User: The target is the bacterial mRNA interferase MazF2, and the starting design is a 63-residue minibinder.

Target sequence: MTSKSFLIIQANEFNRSKINTVIVAVITSNLALASAPGNVHLGSRSSGLPKESVVNISQLITIDRRFLTERIRPIEPQKMKEVEAGIRLVLAL

Starting binder: VSLSSLPKDSGGKSALELAVELIDEAYADDPNNPETSEFSRWAKKGEDLRGTIFRASDELLEQ

This is the structural model for those sequences.
Amino acid sequence: MTSKSFLIIQANEFNRSKINTVIVAVITSNLALASAPGNVHLGSRSSGLPKESVVNISQLITIDRRFLTERIRPIEPQKMKEVEAGIRLVLAL
Amino acid sequence: VSLSSLPKDSGGKSALELAVELIDEAYADDPNNPETSEFSRWAKKGEDLRGTIFRASDELLEQ
Repeated sequence: MTSKSFLIIQANEFNRSKINTVIVAVITSNLALASAPGNVHLGSRSSGLPKESVVNISQLITIDRRFLTERIRPIEPQKMKEVEAGIRLVLAL
Repeated sequence: VSLSSLPKDSGGKSALELAVELIDEAYADDPNNPETSEFSRWAKKGEDLRGTIFRASDELLEQ
């Protein structure tokens, strides 16, 4: 059995709404992706994940919120600002 | 682009606030109510979940 980790990037007003989906960025342990512009490295200690990981801002997906079954922890605010910048890069905003 | 060119709603609601109200109306009686999910439980506690890591645990393989 495998599990996947995701970073919540949807605005909190939508998270608190009744919408049945949530917009997330995929988190991967494939560290080769850390060098891609806009992607964000996460250390295992600070993220609470078992391995060093990368937030892949090229994989922004919408999933049913019922798939998100375990809350881990928030990332550091500085890391979130890097994620935000990467999203703007990828979406040409 | 200036947001001042968008129609102002009655009562001074922001575009985000209006969008959320329309969403809540659209899903008010959805039989697939997401309010029972773990994500929704955390959101109802008032926690700001943007920037939080979640795991999608144990998805059974299609057989």

How does the binder sit?

Model: All structures and binding outcomes here are predictions, with no affinity measurements behind them. The binder's strand, G51 to A56, pairs with target strands on both sides, setting I53 and F54 among largely hydrophobic residues. Its first helix covers target E13, F14 and I19, while F39 in its second helix nestles against target I8, V22 and L68. Binder E47, D48, R50 and R55 form salt bridges with target R71, R16, E84 and E70, respectively. This design is our initial baseline.

User: What do the binder replacements L16V and L60Y do?

Model: Predicted affinity is higher. In the third helix, L60 has no steady partner, whereas Y60 reaches target F67. In the first helix, V16 keeps target E13 but leaves F14, which binder A19 now touches. The aromatic pairing plausibly helps, though neither replacement is isolated. Both enter the baseline.

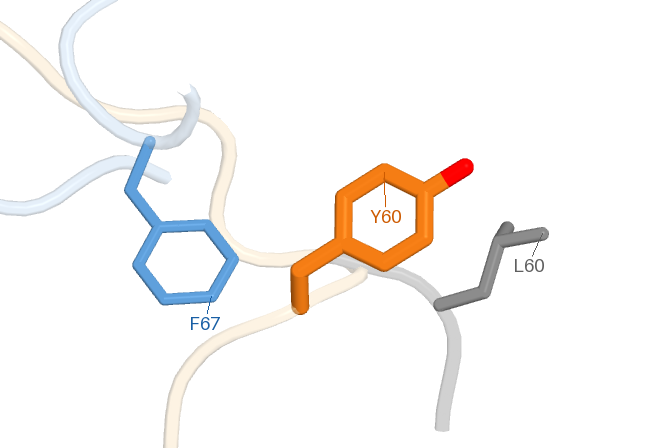
L60Y beside target F67, with the old binder laid onto the new pose, the old side chain gray, the new one orange and the target blue. These views use one predicted model apiece and draw its polar contacts as dashes; only those that persist from model to model count as bonds in the text.

User: How about S40Y with A56W?

Model: This mutant is predicted to impair binding. In the second helix, S40 hydrogen-bonds to target R65, which Y40 only grazes. On the strand, W56 keeps alanine's contacts with target K4, F6 and F67. The extra bulk seems to add little while costing a polar bond, and the baseline stays.

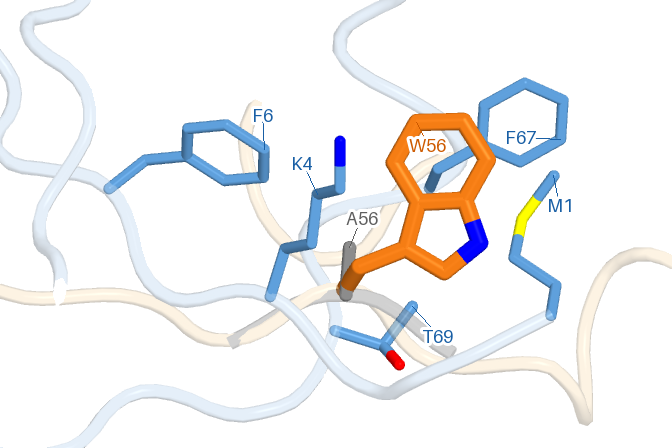
A56W among target K4, F6, F67 and T69.

User: And S5D with I23L?

Model: The predicted effect is positive, so both carry forward. Loop position 5 has no steady target contact either way, and L23 in the first helix meets target F14 and I19 as isoleucine does. Binder S57 gains a backbone pairing with target F67, but the replaced residues' own contacts do not explain the gain.

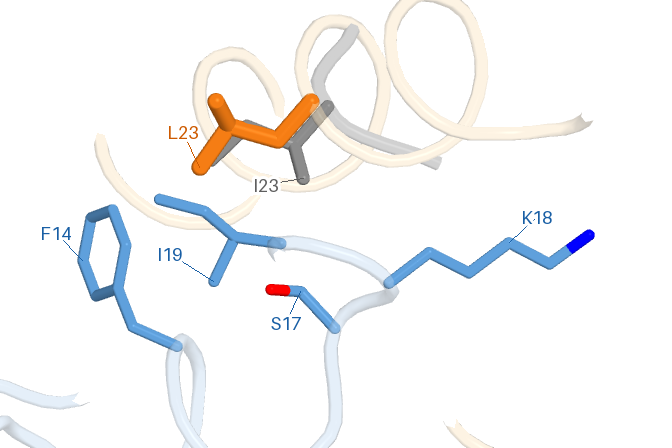
I23L near target F14 and I19.

User: What happens with L23I and T52V?

Model: Predicted affinity is about the same, and neither is kept. Either side chain at position 23 covers target F14 and I19. On the strand, V52 retains threonine's backbone bond to target I8 and contact with R73, adding R71 and P74 without evident benefit.

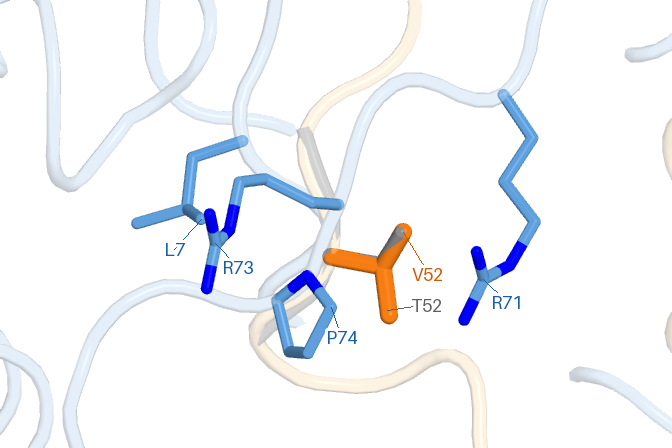
T52V beside target R71, R73 and P74.

User: What about R55I with Q63I?

Model: Predicted affinity is lower. Strand residue I55 still pairs with the target backbone but cannot form arginine's salt bridge to target E70, and binder S57 lets go of target F67 and T69. Terminal position 63 touches target F67 either way. The lost charge pair is a plausible cause, and the baseline stands.

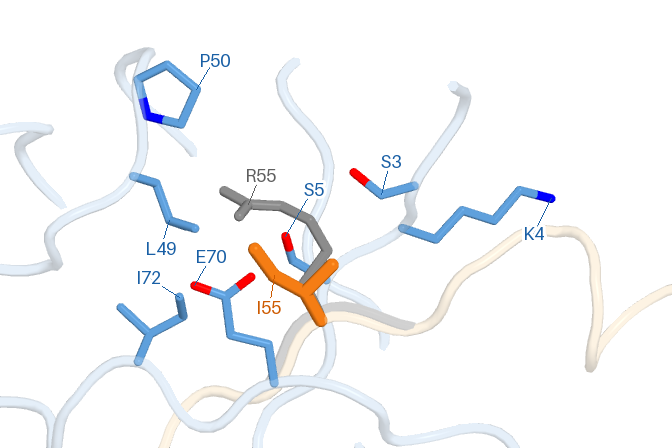
R55I near target S3, E70 and I72.

User: How does N33A with T52V fare?

Model: The predicted effect is roughly neutral. Loop position 33 has no steady partner as asparagine or alanine. V52 again adds contacts with target R71 and P74, showing that more contact need not mean higher predicted affinity. The baseline is unchanged.

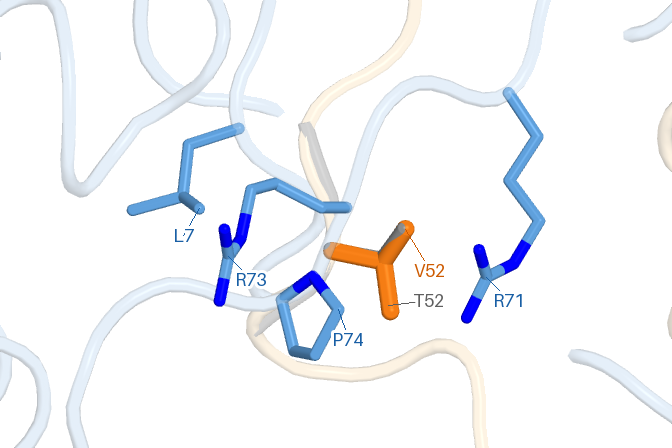
T52V with target L7, R71, R73 and P74.

User: And L3N, E17D and L23I together?

Model: They are predicted to improve binding, and all join the baseline. Near the binder's amino terminus, N3 touches target E13, which leucine does not steadily reach. Helix position 17 remains without a partner, and position 23 keeps target F14 and I19. A polar amide may suit the glutamate's surroundings, but its share cannot be separated out.

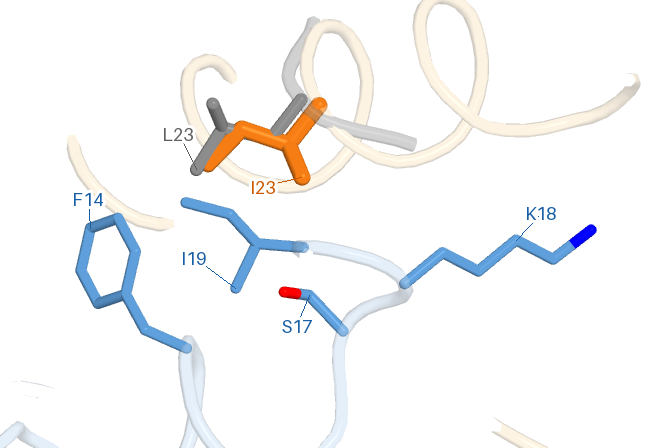
L23I beside target F14, S17, K18 and I19.

User: What comes of E38Y with R55H?

Model: The predicted effect is negative, so both are dropped. In the second helix, Y38 extends glutamate's contact with target T69 to E70 and R71. H55 gains a hydrogen bond to target S5 but loses the E70 salt bridge. Histidine is mostly uncharged, so, as with R55I, the missing positive charge may matter.

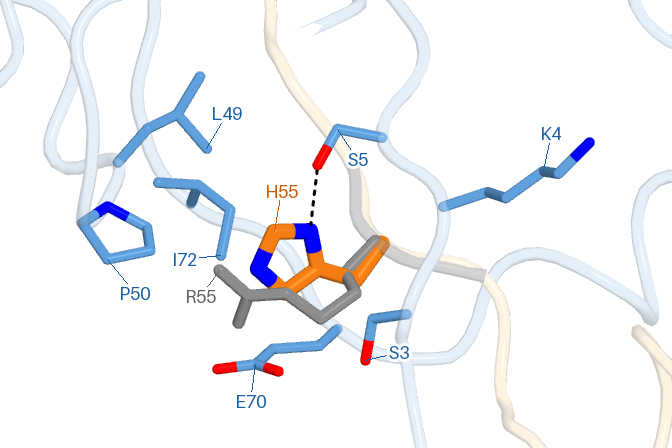
R55H near target S3, S5, E70 and I72.

User: What about D9N, T52V and D58K?

Model: This mutant has lower predicted affinity and is set aside. Loop position 9 and third-helix position 58 lack steady partners before and after, while V52 adds target P74. Elsewhere, binder N3, V16 and Y60 lose target E13, F14 and K4, respectively, so the cost may be indirect.

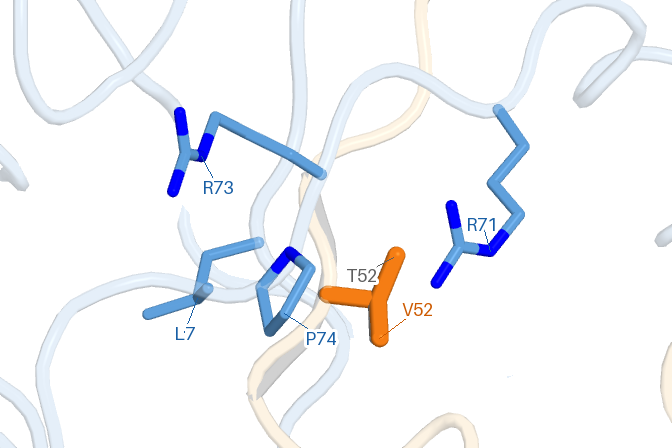
T52V alongside target R71, R73 and P74.

User: And E35R with T52V?

Model: The pair is predicted to impair binding and is not kept. Loop residue E35 brushes target K18, whereas R35 has no steady contact, and V52 again adds target P74. Reversing a charge near lysine could be unfavorable, and binder V16 and V20 also slip off target F14.

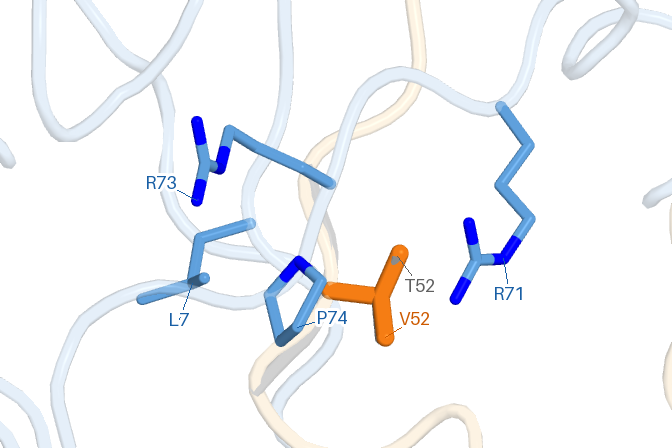
T52V amid target L7, R71, R73 and P74.

User: What do D24E, D30T and F39E do?

Model: Predicted affinity is far lower, so the baseline holds. F39 sits among target I8, N15, V22, R65 and L68, and E39 keeps none of them. First-helix E24 loses aspartate's bond to the target K18 backbone, and loop residue T30 loses the bond to target N20. A charge probably suits the largely hydrophobic F39 site poorly, though all these losses could contribute.

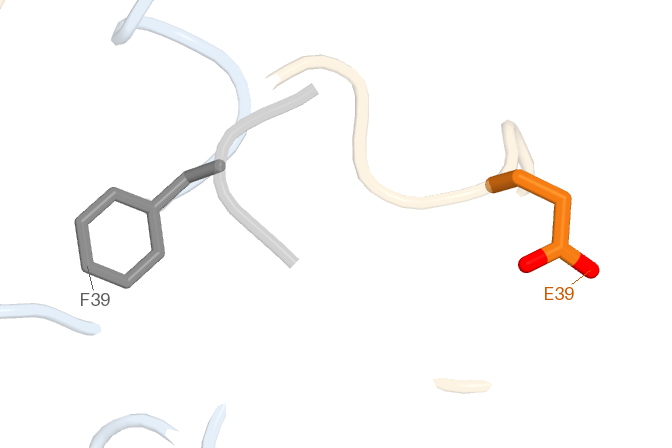
F39E, with the old binder laid onto the new pose and no target residue close enough to draw.

User: How do N33A and T52V behave on the current baseline?

Model: Here the predicted effect is negative, and neither carries forward. Position 33 still lacks a partner and V52 adds target P74, but binder N3 loses target E13 and V16 loses target F14. The same pair is neutral on the earlier baseline, so its effect appears to depend on the surrounding sequence.

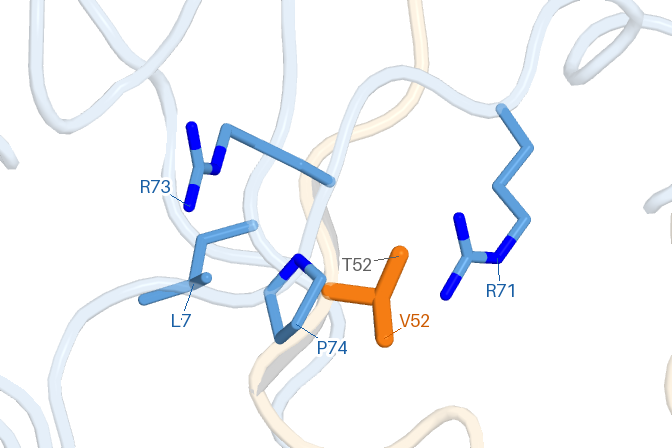
T52V next to target R71, R73 and P74.

User: What about L22A with W42L?

Model: Predicted affinity is essentially unchanged, and the baseline stays. First-helix position 22 has no steady target contact either way, and second-helix L42 rests against target R71 as tryptophan does. Binder E38 and F39 gain backbone bonds to target L68, perhaps offsetting hydrogen bonds lost by binder D30 and S40.

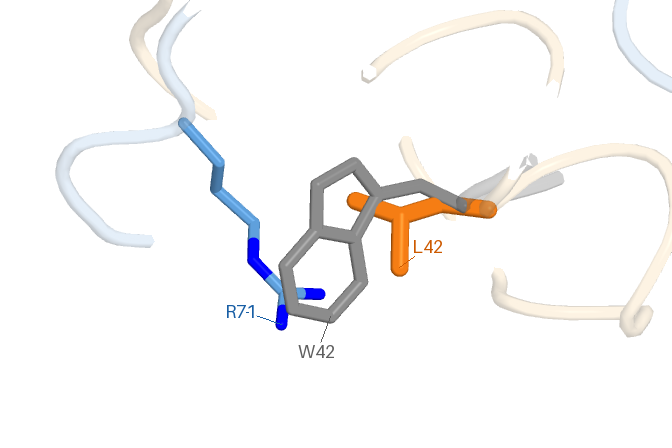
W42L beside target R71.

User: And D24L with F54N?

Model: They are predicted to impair binding severely and are discarded. In the baseline, D24 hydrogen-bonds to the target K18 backbone, and strand residue F54 lies against target I8, L68, E70 and R71. The mutant cannot be placed reliably, so its contacts are unknown. Losing the polar bond, the aromatic packing or both could be responsible.

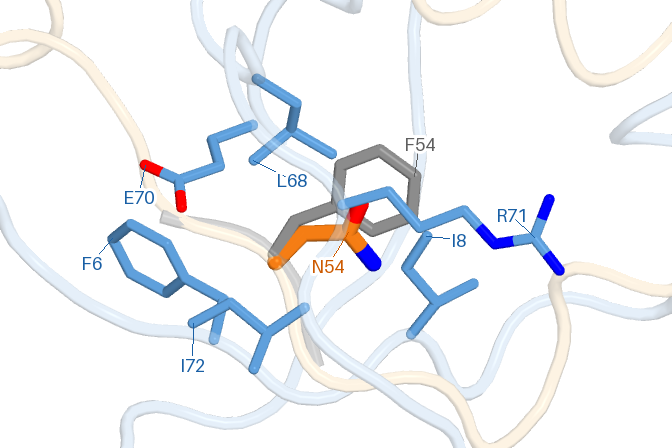
F54N with target F6, I8, L68, E70 and R71.

User: How does I23K with Y60V fare?

Model: The predicted effect is strongly negative. K23 leaves target F14 and I19 for N20 and the K18 backbone, while V60 loses tyrosine's contacts with target K4, F6 and F67. Both hydrophobic patches lose cover, which likely explains the drop. The baseline remains.

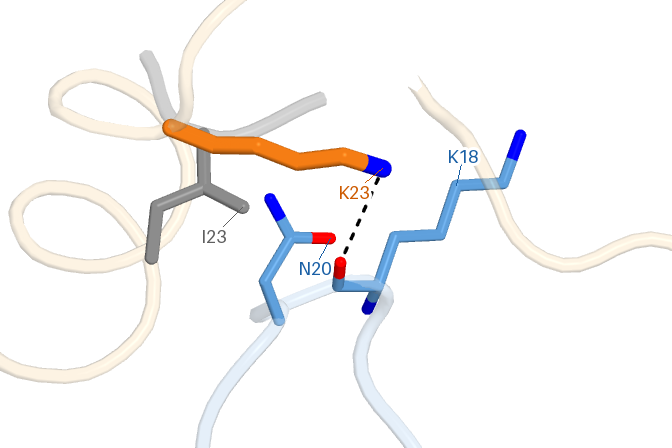
I23K near target K18 and N20, with the old binder laid onto the new pose.

User: What happens with N3H and I53S?

Model: Predicted affinity is lower, so neither is adopted. H3 loses the contact with target E13. S53 keeps the strand pairing and hydrogen-bonds to the backbone of target S47 and R73, but gives up isoleucine's packing against target I27, L49, I72 and I75. A small polar group seems a poor substitute in that hydrophobic pocket.

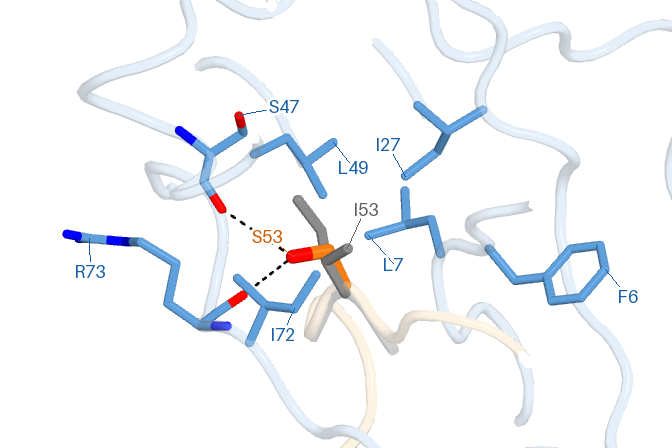
I53S among target I27, S47, L49, I72 and R73.

User: And G51E with I53Y?

Model: The predicted effect is about neutral, leaving the baseline in place. Y53 loses target L49 but reaches others, including L7 and L42. At the strand's start, E51 keeps glycine's backbone bonds and touches target M80, yet sits near the like-charged target E84, and binder R50 loses packing with both. Gains and costs may cancel.

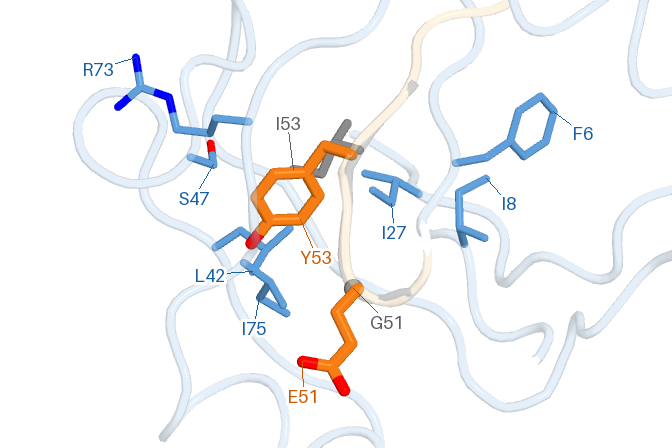
I53Y and G51E with target I8, I27, L42, S47 and I75.

User: What about A43E, G51V and T52L?

Model: Predicted affinity is much lower, and the mutant is dropped. Second-helix E43 touches target R16 as alanine does, V51 adds target M80, and L52 trades target R73 for P74. The strand's backbone bonds persist, while binder S40 loses its bond to target R65. Crowding is possible, but the contacts do not explain so large a fall.

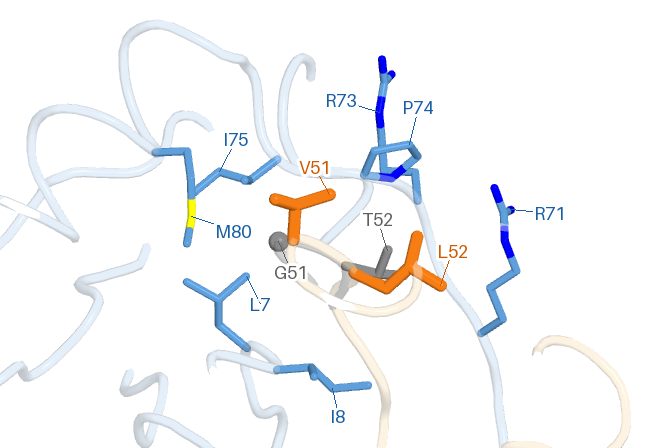
T52L and G51V near target I8, R71, P74, I75 and M80.

User: And D30Q, G51M and L61F?

Model: These are predicted to impair binding greatly and are not kept. Q30 extends aspartate's bonding with target N20 to K18. Third-helix F61 gains target F6 but leaves M1, T2 and S3. M51 reaches target L7, M80, V83 and E84, while binder R50 loses target I9 and M80. A side chain at 51 may compete for space near M80, though the neutral mutant containing G51E suggests any cost varies or can be offset.

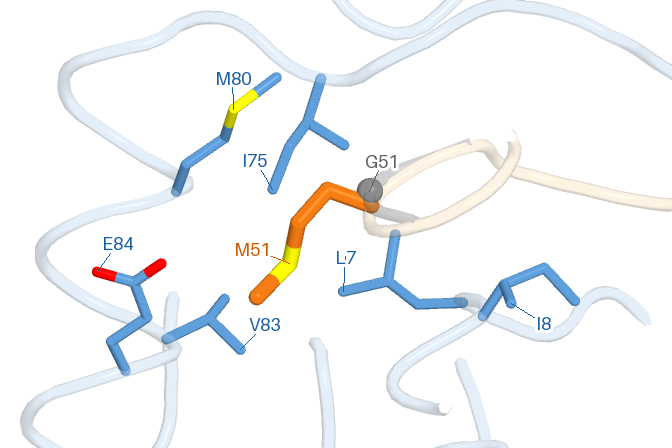
G51M among target L7, I75, M80, V83 and E84.

User: Which design is best overall?

Model: The baseline carrying L3N, S5D, L16V, E17D and L60Y, with position 23 back at isoleucine. Its predicted affinity is far higher than the starting design's, and its interface is modelled with confidence.

Final binder: VSNSDLPKDSGGKSAVDLAVELIDEAYADDPNNPETSEFSRWAKKGEDLRGTIFRASDEYLEQ

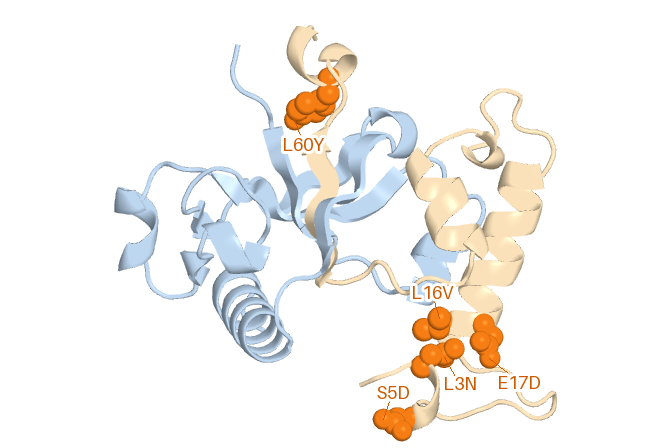
The whole final complex, with the target pale blue, the binder pale orange and side chains that differ from the start as orange spheres.

User: What does this target want from a binder?

Model: The predictions favor a paired strand at binder positions 51 to 56, supported by hydrophobic side chains. That means phenylalanine at 39 and 54 against target I8 and L68, and a sizeable residue at 53, isoleucine or possibly tyrosine. They also favor isoleucine or leucine at 23 over target F14 and I19, and tyrosine at 60 beside target F6 and F67. Around these, the preferred polar residues are R55 opposite target E70, D24 and S40 bonding to target K18 and R65, and perhaps N3 near target E13. Binder positions 22 and 42 appear to tolerate smaller residues.

The predictions argue against charged or small polar residues at the hydrophobic positions, shrinking Y60, or removing the charge at 55. Glycine at 51 and threonine at 52 look safest, since no mutant adding contacts there raises predicted affinity. Every mutant combines replacements, so each preference for a single position remains an inference.